# Nanobody recognition of a Hungatella winged helix-turn-helix regulator

The target was a winged helix-turn-helix transcriptional regulator from Hungatella.

Target sequence: IEQSFPCSKFVLDKGYTLEKMKIQKMEERKEKILSLIKANPSITQGEIMEKLNLSRKQVQSLMKLLNNQGQIRRIGSNRNGYWEVS

Starting nanobody, numbered sequentially along the chain: QVQLVETGGGLVQAGGSLRLSCAASGRLFFLLTMAWFRQAPGTEREFVALIGIAGITEYADSVKGRFVISRDNDKNMAYLQMNSLKSEDTAIYYCGATTRRRFGGRRRPESYDYWGQGTQVTVSS

The two are predicted to dock like this:
């Protein structure tokens, strides 16, 4: 583990590794949500929260992101509709 | 840019096993959906198995219970363990990869952006 001078590479590499881990975790969560929706297109956010151990805010944010990226689409009404995985 | 190289093919007797490996170049392997397809002469490229970035797998019905796909993100590798091989498994096996996040259509070869050159698997009876 390098310090300020001989370790500057390690600090940058460790920071890159933490950012990579954040991106990987985000993409994994998106894939898990997509898999749940594919299996149950009428799944509720509460069910997603429970199955993935995520907060309501996390699920809402991820669902909004997936929708904005065109990976899911709401079919029908908010009350009586379902999700389509693209 | 991703380059894929398959290894591990060969001749094996029916009932035998082979393990295929797919080495991928680049830093973003952890964002790739990885898949195996196969092609016998006179046929179209056929889906075999896929593994997503979260490790979620799918298999063609013809190989379920006999084949296991896996990945090792530290080594930039995907693997296909093939057990209980049958003569109808004879084909060129291709490793495919994509960065696309579209969940639908992942069993279609058109959904994959990168391909290896393939490795021959021949199962003798």
């Amino acid at each position: 583990i390098e310090q300020s001078f001989p370790c500057s590479k390690f600090v940058l590499d460790k920071g890159y590794t933490l950012e990579k881990m954040k991106i990987q975790k985000m993409e994994e969560r998106k894939e898990k949500i997509l898999s749940l929706i594919k299996a149950n297109p009428s799944i509720t956010q509460g069910e997603i929260m429970e199955k993935l151990n995520l907060s309501r805010k996390q699920v809402q944010s991820l669902m909004k992101l997936l929708n904005n990226q065109g990976q899911i689409r709401r079919i029908g009404s908010n009350r009586n509709g379902y999700w389509e995985v693209s | 840019q991703v380059q894929l190289v398959e290894t591990g093919g060969g001749l094996v007797q029916a009932g035998g096993s082979l393990r295929l490996s797919c080495a991928a170049s680049g830093r973003l392997f952890f964002l790739l959906t990885m898949a195996w397809f196969r092609q016998a002469p006179g046929t179209e490229r056929e889906f075999v198995a896929l593994i997503g970035i979260a490790g979620i797998t799918e298999y063609a019905d013809s190989v379920k219970g006999r084949f296991v796909i896996s990945r090792d993100n530290d080594k930039n590798m995907a693997y296909l363990q093939m057990n209980s091989l049958k003569s109808e498994d004879t084909a060129i096996y291709y490793c495919g990869a994509t960065t696309r996040r579209r969940f639908g259509g992942r069993r279609r070869p058109e959904s994959y952006d990168y391909w290896g050159q393939g490795t021959q698997v021949t199962v003798s009876s």

All structures and changes in binding described here were computed predictions, not measurements.

## Step 1: R102P

R102P altered a position in the binder's CDR3 where arginine only grazed target Q71 and S86. Predicted affinity fell sharply. The variant could not be placed reliably on the target. With so little contact to lose, proline's restriction of the loop backbone was the likely cause.

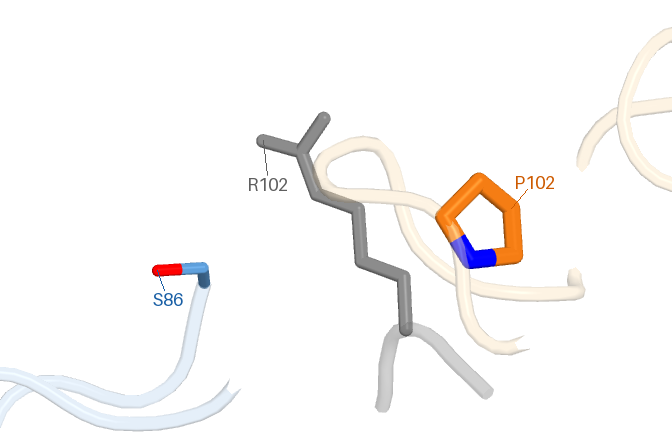
R102P near target S86, with the old side chain gray, the new one orange and the target blue. Throughout, dashed lines are the polar contacts of just the one model drawn; some don't hold up in repeat predictions, and the text doesn't count them.

## Step 2: A54N

A54N replaced a CDR2 alanine that rested against target E28, E31 and K32 and made a backbone hydrogen bond to E31. The calculation strongly disfavored it. No dependable binding mode emerged, suggesting that a larger, polar group fitted poorly against this helix.

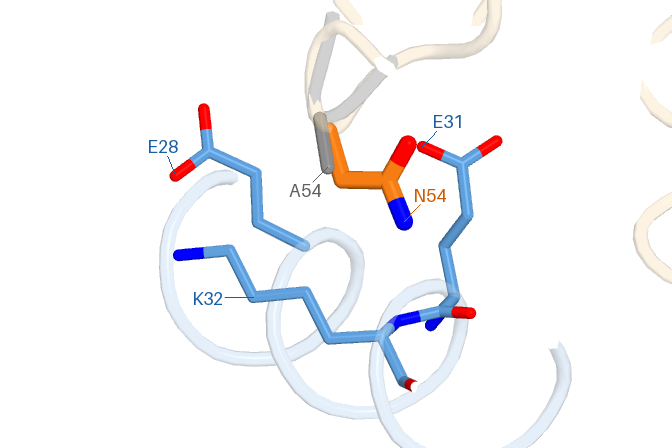
A54N overlaid on the baseline pose, with target E28, E31 and K32.

## Step 3: G52K

G52K put lysine in place of a CDR2 glycine that brushed target E31. It was predicted to destabilize the complex greatly. The binder's placement became uncertain. Although lysine could in principle pair with glutamate, there was probably no room for it.

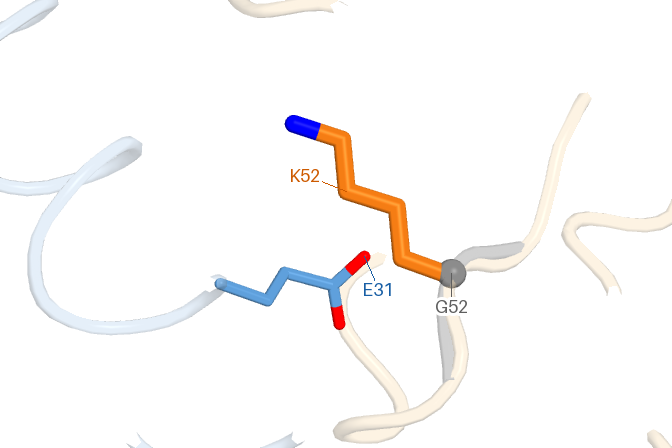
G52K overlaid on the baseline pose, with target E31.

## Step 4: A54I

A54I enlarged the alanine lying against target E28, E31 and K32. Predicted affinity fell. Isoleucine kept those neighbors but lost the backbone hydrogen bond, and binder I56 lost its packing against target E31 and K32. The bulk probably displaced CDR2, and new salt bridges from binder R101 to target E27 and E31 did not compensate.

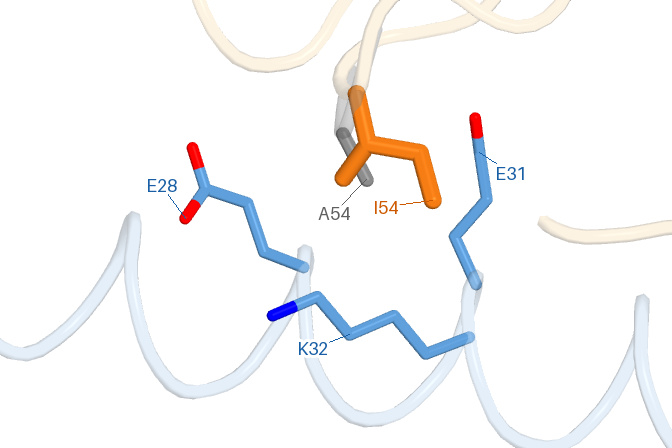
A54I beside target E28, E31 and K32.

## Step 5: I53P

I53P changed a CDR2 residue that contacted target E27, E28 and E31 and hydrogen-bonded to E31 through its backbone. The calculation disfavored the mutation. Proline only skimmed E28 and E31, and the hydrogen bond vanished, as expected for a residue lacking an amide hydrogen. Both losses probably contributed.

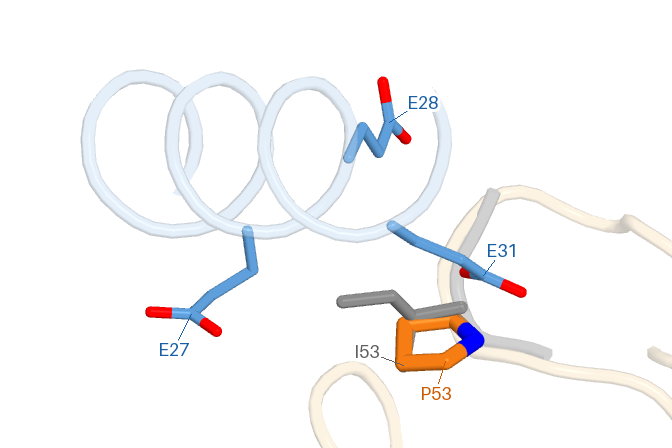
I53P beside target E27, E28 and E31.

## Step 6: I53V

I53V shortened the same isoleucine, which lay against target E27, E28 and E31. Predicted affinity rose, and the variant became the baseline. Valine gave up E28 but retained the other packing and the backbone hydrogen bond. A smaller branched side chain may have seated more easily, although no new contact explained the gain.

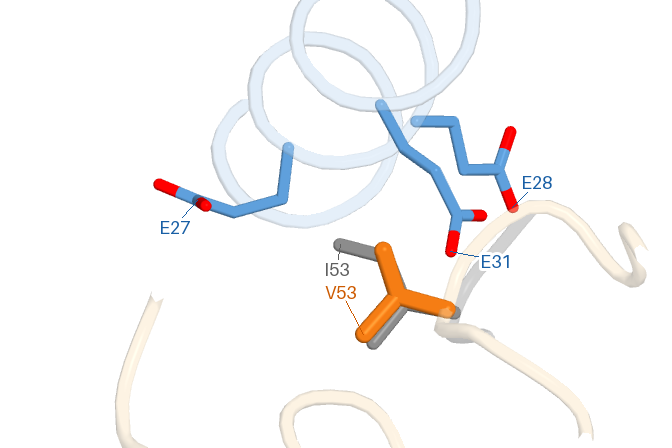
I53V beside target E27, E28 and E31.

## Step 7: F103G

F103G removed a CDR3 ring that lay across target L34, S35, K38 and V85, at a residue whose backbone hydrogen-bonded to that of target S86. The complex was predicted to be much less stable. Glycine kept only faint contact with V85 and S86, and the hydrogen bond was lost. A new salt bridge between binder E58 and target K38 apparently could not replace the ring's nonpolar packing.

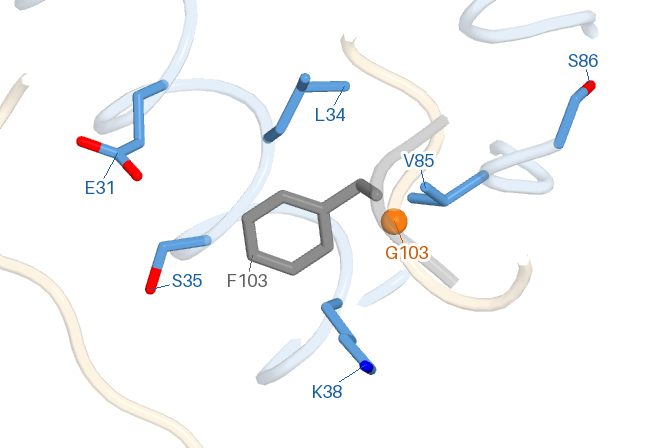
F103G with target E31, L34, S35, K38, V85 and S86.

## Step 8: R102N

R102N exchanged an arginine in marginal contact with target S86 for a shorter, neutral residue. The calculation favored it, and it joined I53V in the baseline. Asparagine touched S86 just as lightly. Binder R101 gained packing against target Q69, approached the like-charged K30 and lost its backbone hydrogen bond to Q71, while binder L31 loosened from target E27. These mixed changes left the gain unexplained.

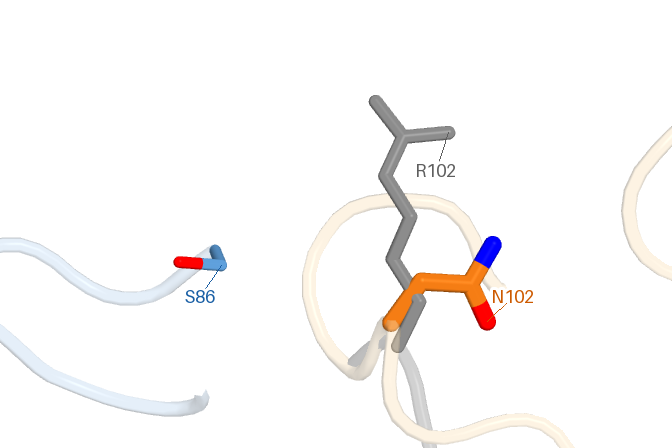
R102N near target S86.

## Step 9: L31Y

L31Y replaced a CDR1 leucine that now only brushed target I23 and E27. Predicted affinity dropped steeply. No reliable complex was obtained, so the cause was unclear, though the larger, rigid ring may not have fitted.

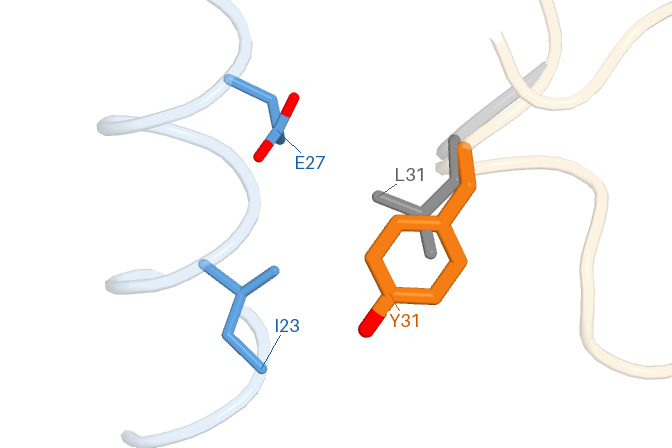
L31Y overlaid on the baseline pose, with target I23 and E27.

## Step 10: G52A

G52A added a methyl group to the glycine bordering target E31. The calculation strongly disfavored it. As with lysine, the binder found no convincing placement. The position probably had either no spare volume or a backbone shape suited to glycine.

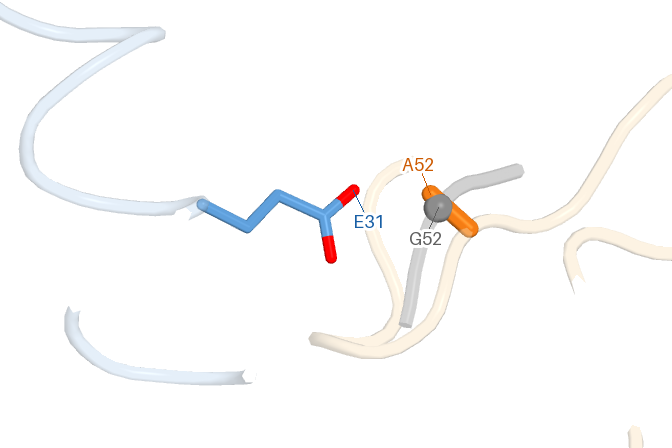
G52A near target E31.

## Step 11: F30D

F30D substituted an acid for the CDR1 ring resting on target K20 and Q24. It was predicted to destabilize the complex. Aspartate retained both neighbors and formed a salt bridge with K20, while binder R101 left target Q69 and Q71 for E27. The charge pairs probably repaid less than the lost aromatic surface had provided.

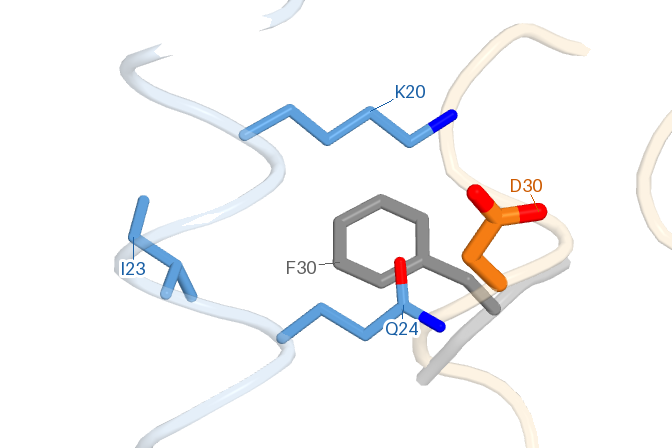
F30D with target K20, I23 and Q24.

## Step 12: G55T

G55T gave a side chain to another CDR2 glycine at the edge of target E31. Predicted affinity was essentially unchanged, and the mutation was not carried forward. Threonine also made little contact, suggesting that this position had spare room but offered threonine nothing to grip.

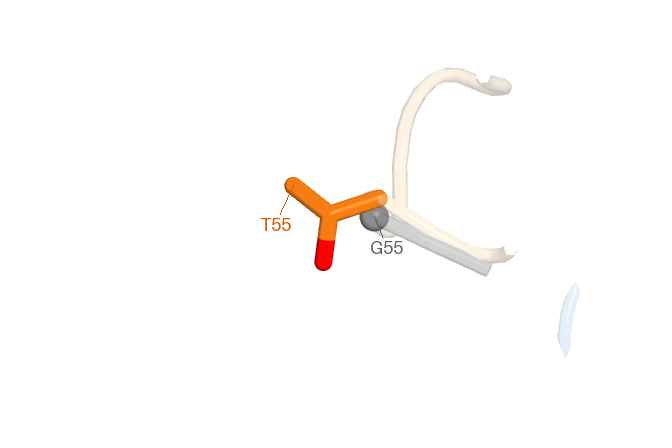
G55T, with no target residue close enough to be drawn.

## Step 13: F103E

F103E placed a charge where phenylalanine covered target L34, S35, K38 and V85. Predicted affinity fell by a wide margin. Glutamate still met L34 and V85 and formed a salt bridge with K38, but the backbone hydrogen bond to target S86 disappeared. Together with F103G, this suggested that the patch preferred a broad hydrophobic group.

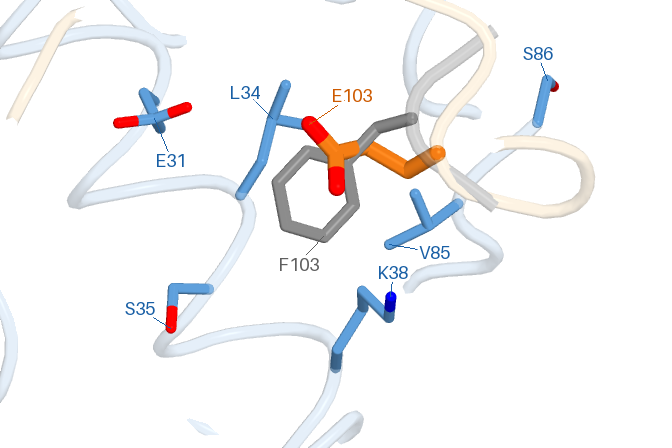
F103E with target E31, L34, S35, K38, V85 and S86.

## Step 14: R101Y

R101Y replaced the CDR3 arginine that leaned on target Q69 and Q71 near the positive K30. The calculation disfavored it. Tyrosine contacted target K30, L34 and Q71 and hydrogen-bonded to the backbone at E27 and E31. Losing Q69 may have mattered, but these plausible new contacts did not explain the decline.

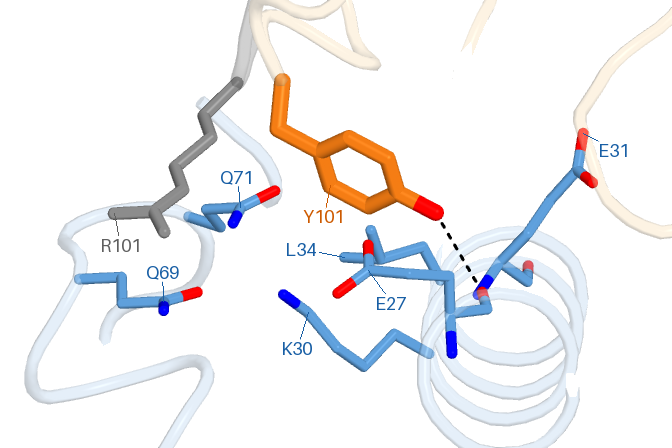
R101Y with target E27, K30, E31, L34, Q69 and Q71.

## Step 15: F30R

F30R introduced arginine where the ring met target K20 and Q24. It was predicted to destabilize the complex severely. Arginine held only Q24, binder R27 came close to target K20, and binder R101 lost target Q69 and Q71. Positive charge gathering around K20 may explain why arginine fared worse than aspartate.

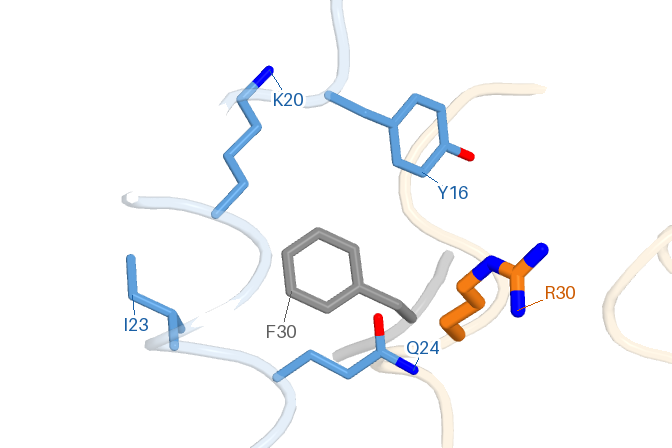
F30R with target Y16, K20, I23 and Q24.

## Step 16: R106K

R106K changed the CDR3 arginine that formed a salt bridge with target E31. Predicted affinity fell sharply. Lysine preserved the charge but made no lasting contact with the target. Arginine's greater reach and flat, hydrogen-bonding guanidinium group were probably needed to engage E31.

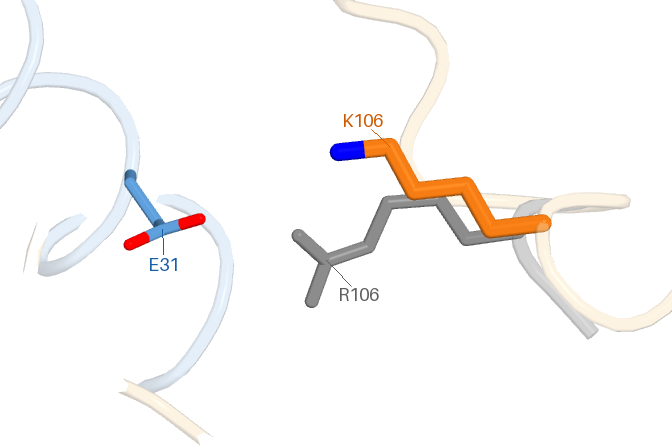
R106K near target E31.

## Step 17: G52H

G52H installed an imidazole ring at the glycine that grazed target E31. The calculation heavily disfavored the variant. Its binding mode was unresolved, consistent with a site unable to accept even alanine.

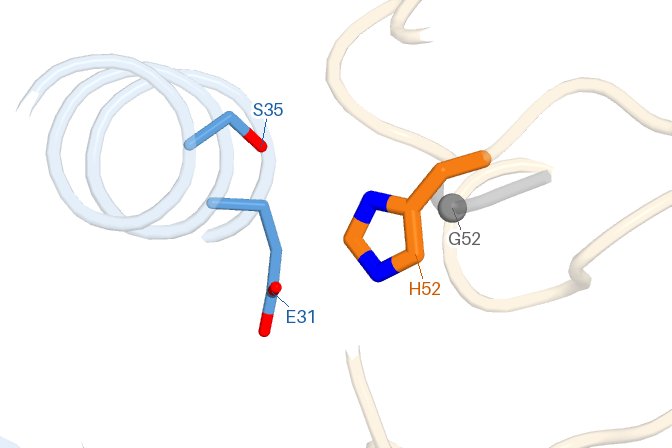
G52H with target E31 and S35.

## Step 18: G52Y

G52Y put tyrosine at the same glycine beside target E31. A large loss of stability was predicted for the complex. Again no trustworthy arrangement emerged. The shared result for small, charged and aromatic replacements pointed to a requirement for glycine itself.

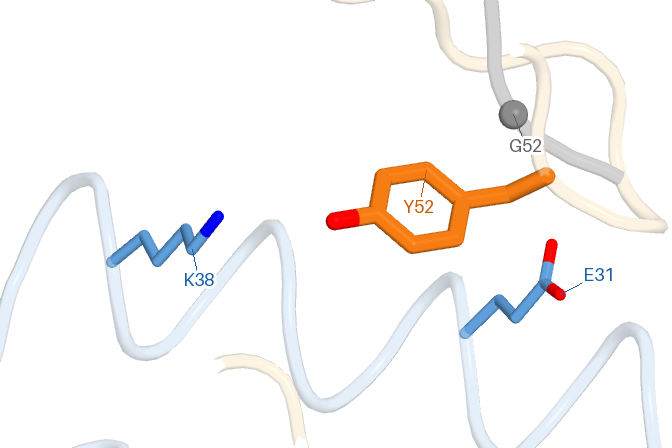
G52Y with target E31 and K38.

## Step 19: A54R

A54R brought a long, positive side chain to the alanine nestled against target E28, E31 and K32. Predicted affinity dropped greatly. Despite the nearby glutamates, the binder could not be positioned with confidence. All replacements tried here were larger than alanine, and the polar ones fared worst, suggesting both crowding and a cost for burying polar groups.

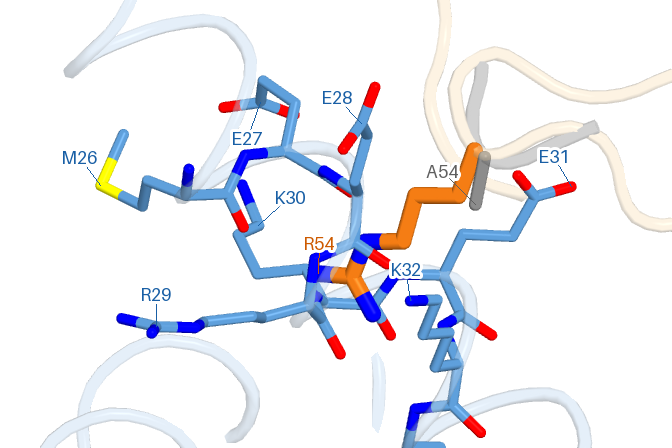
A54R overlaid on the baseline pose, with target residues M26 through I33.

## The final design and what the target favors

The best design carried I53V+R102N. The calculation favored it strongly over the starting nanobody, and its interface was predicted with confidence.

Final sequence: QVQLVETGGGLVQAGGSLRLSCAASGRLFFLLTMAWFRQAPGTEREFVALIGVAGITEYADSVKGRFVISRDNDKNMAYLQMNSLKSEDTAIYYCGATTRRNFGGRRRPESYDYWGQGTQVTVSS

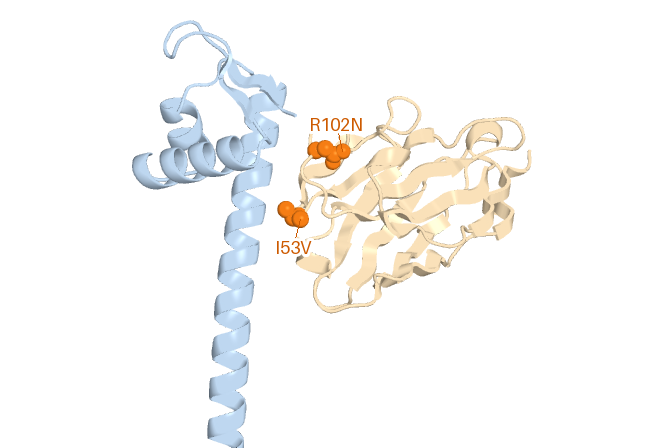
The final complex, with the target pale blue, the binder pale orange and the side chains of I53V+R102N as orange spheres.

The predictions favored a compact CDR2 against the helix around target E31. That meant glycine at binder position 52, valine at 53 and alanine at 54, with the backbones of V53 and A54 hydrogen-bonding to E31 and I56 packed alongside. In CDR3, they favored arginine at 106 to reach the same glutamate, and phenylalanine at 103 to cover target L34, S35, K38 and V85. The backbones of binder F103 and G104 paired with target S86. Elsewhere in the binder, the preferred residues were aromatic F30, aliphatic L31, long R101 and short, neutral N102, while position 55 tolerated threonine.

The predictions argued against enlarging binder positions 52 or 54, placing proline at 53 or 102, and substituting tyrosine at 31 or 101 or lysine at 106. They also disfavored trading the rings at 30 and 103 for charges, even where a salt bridge formed.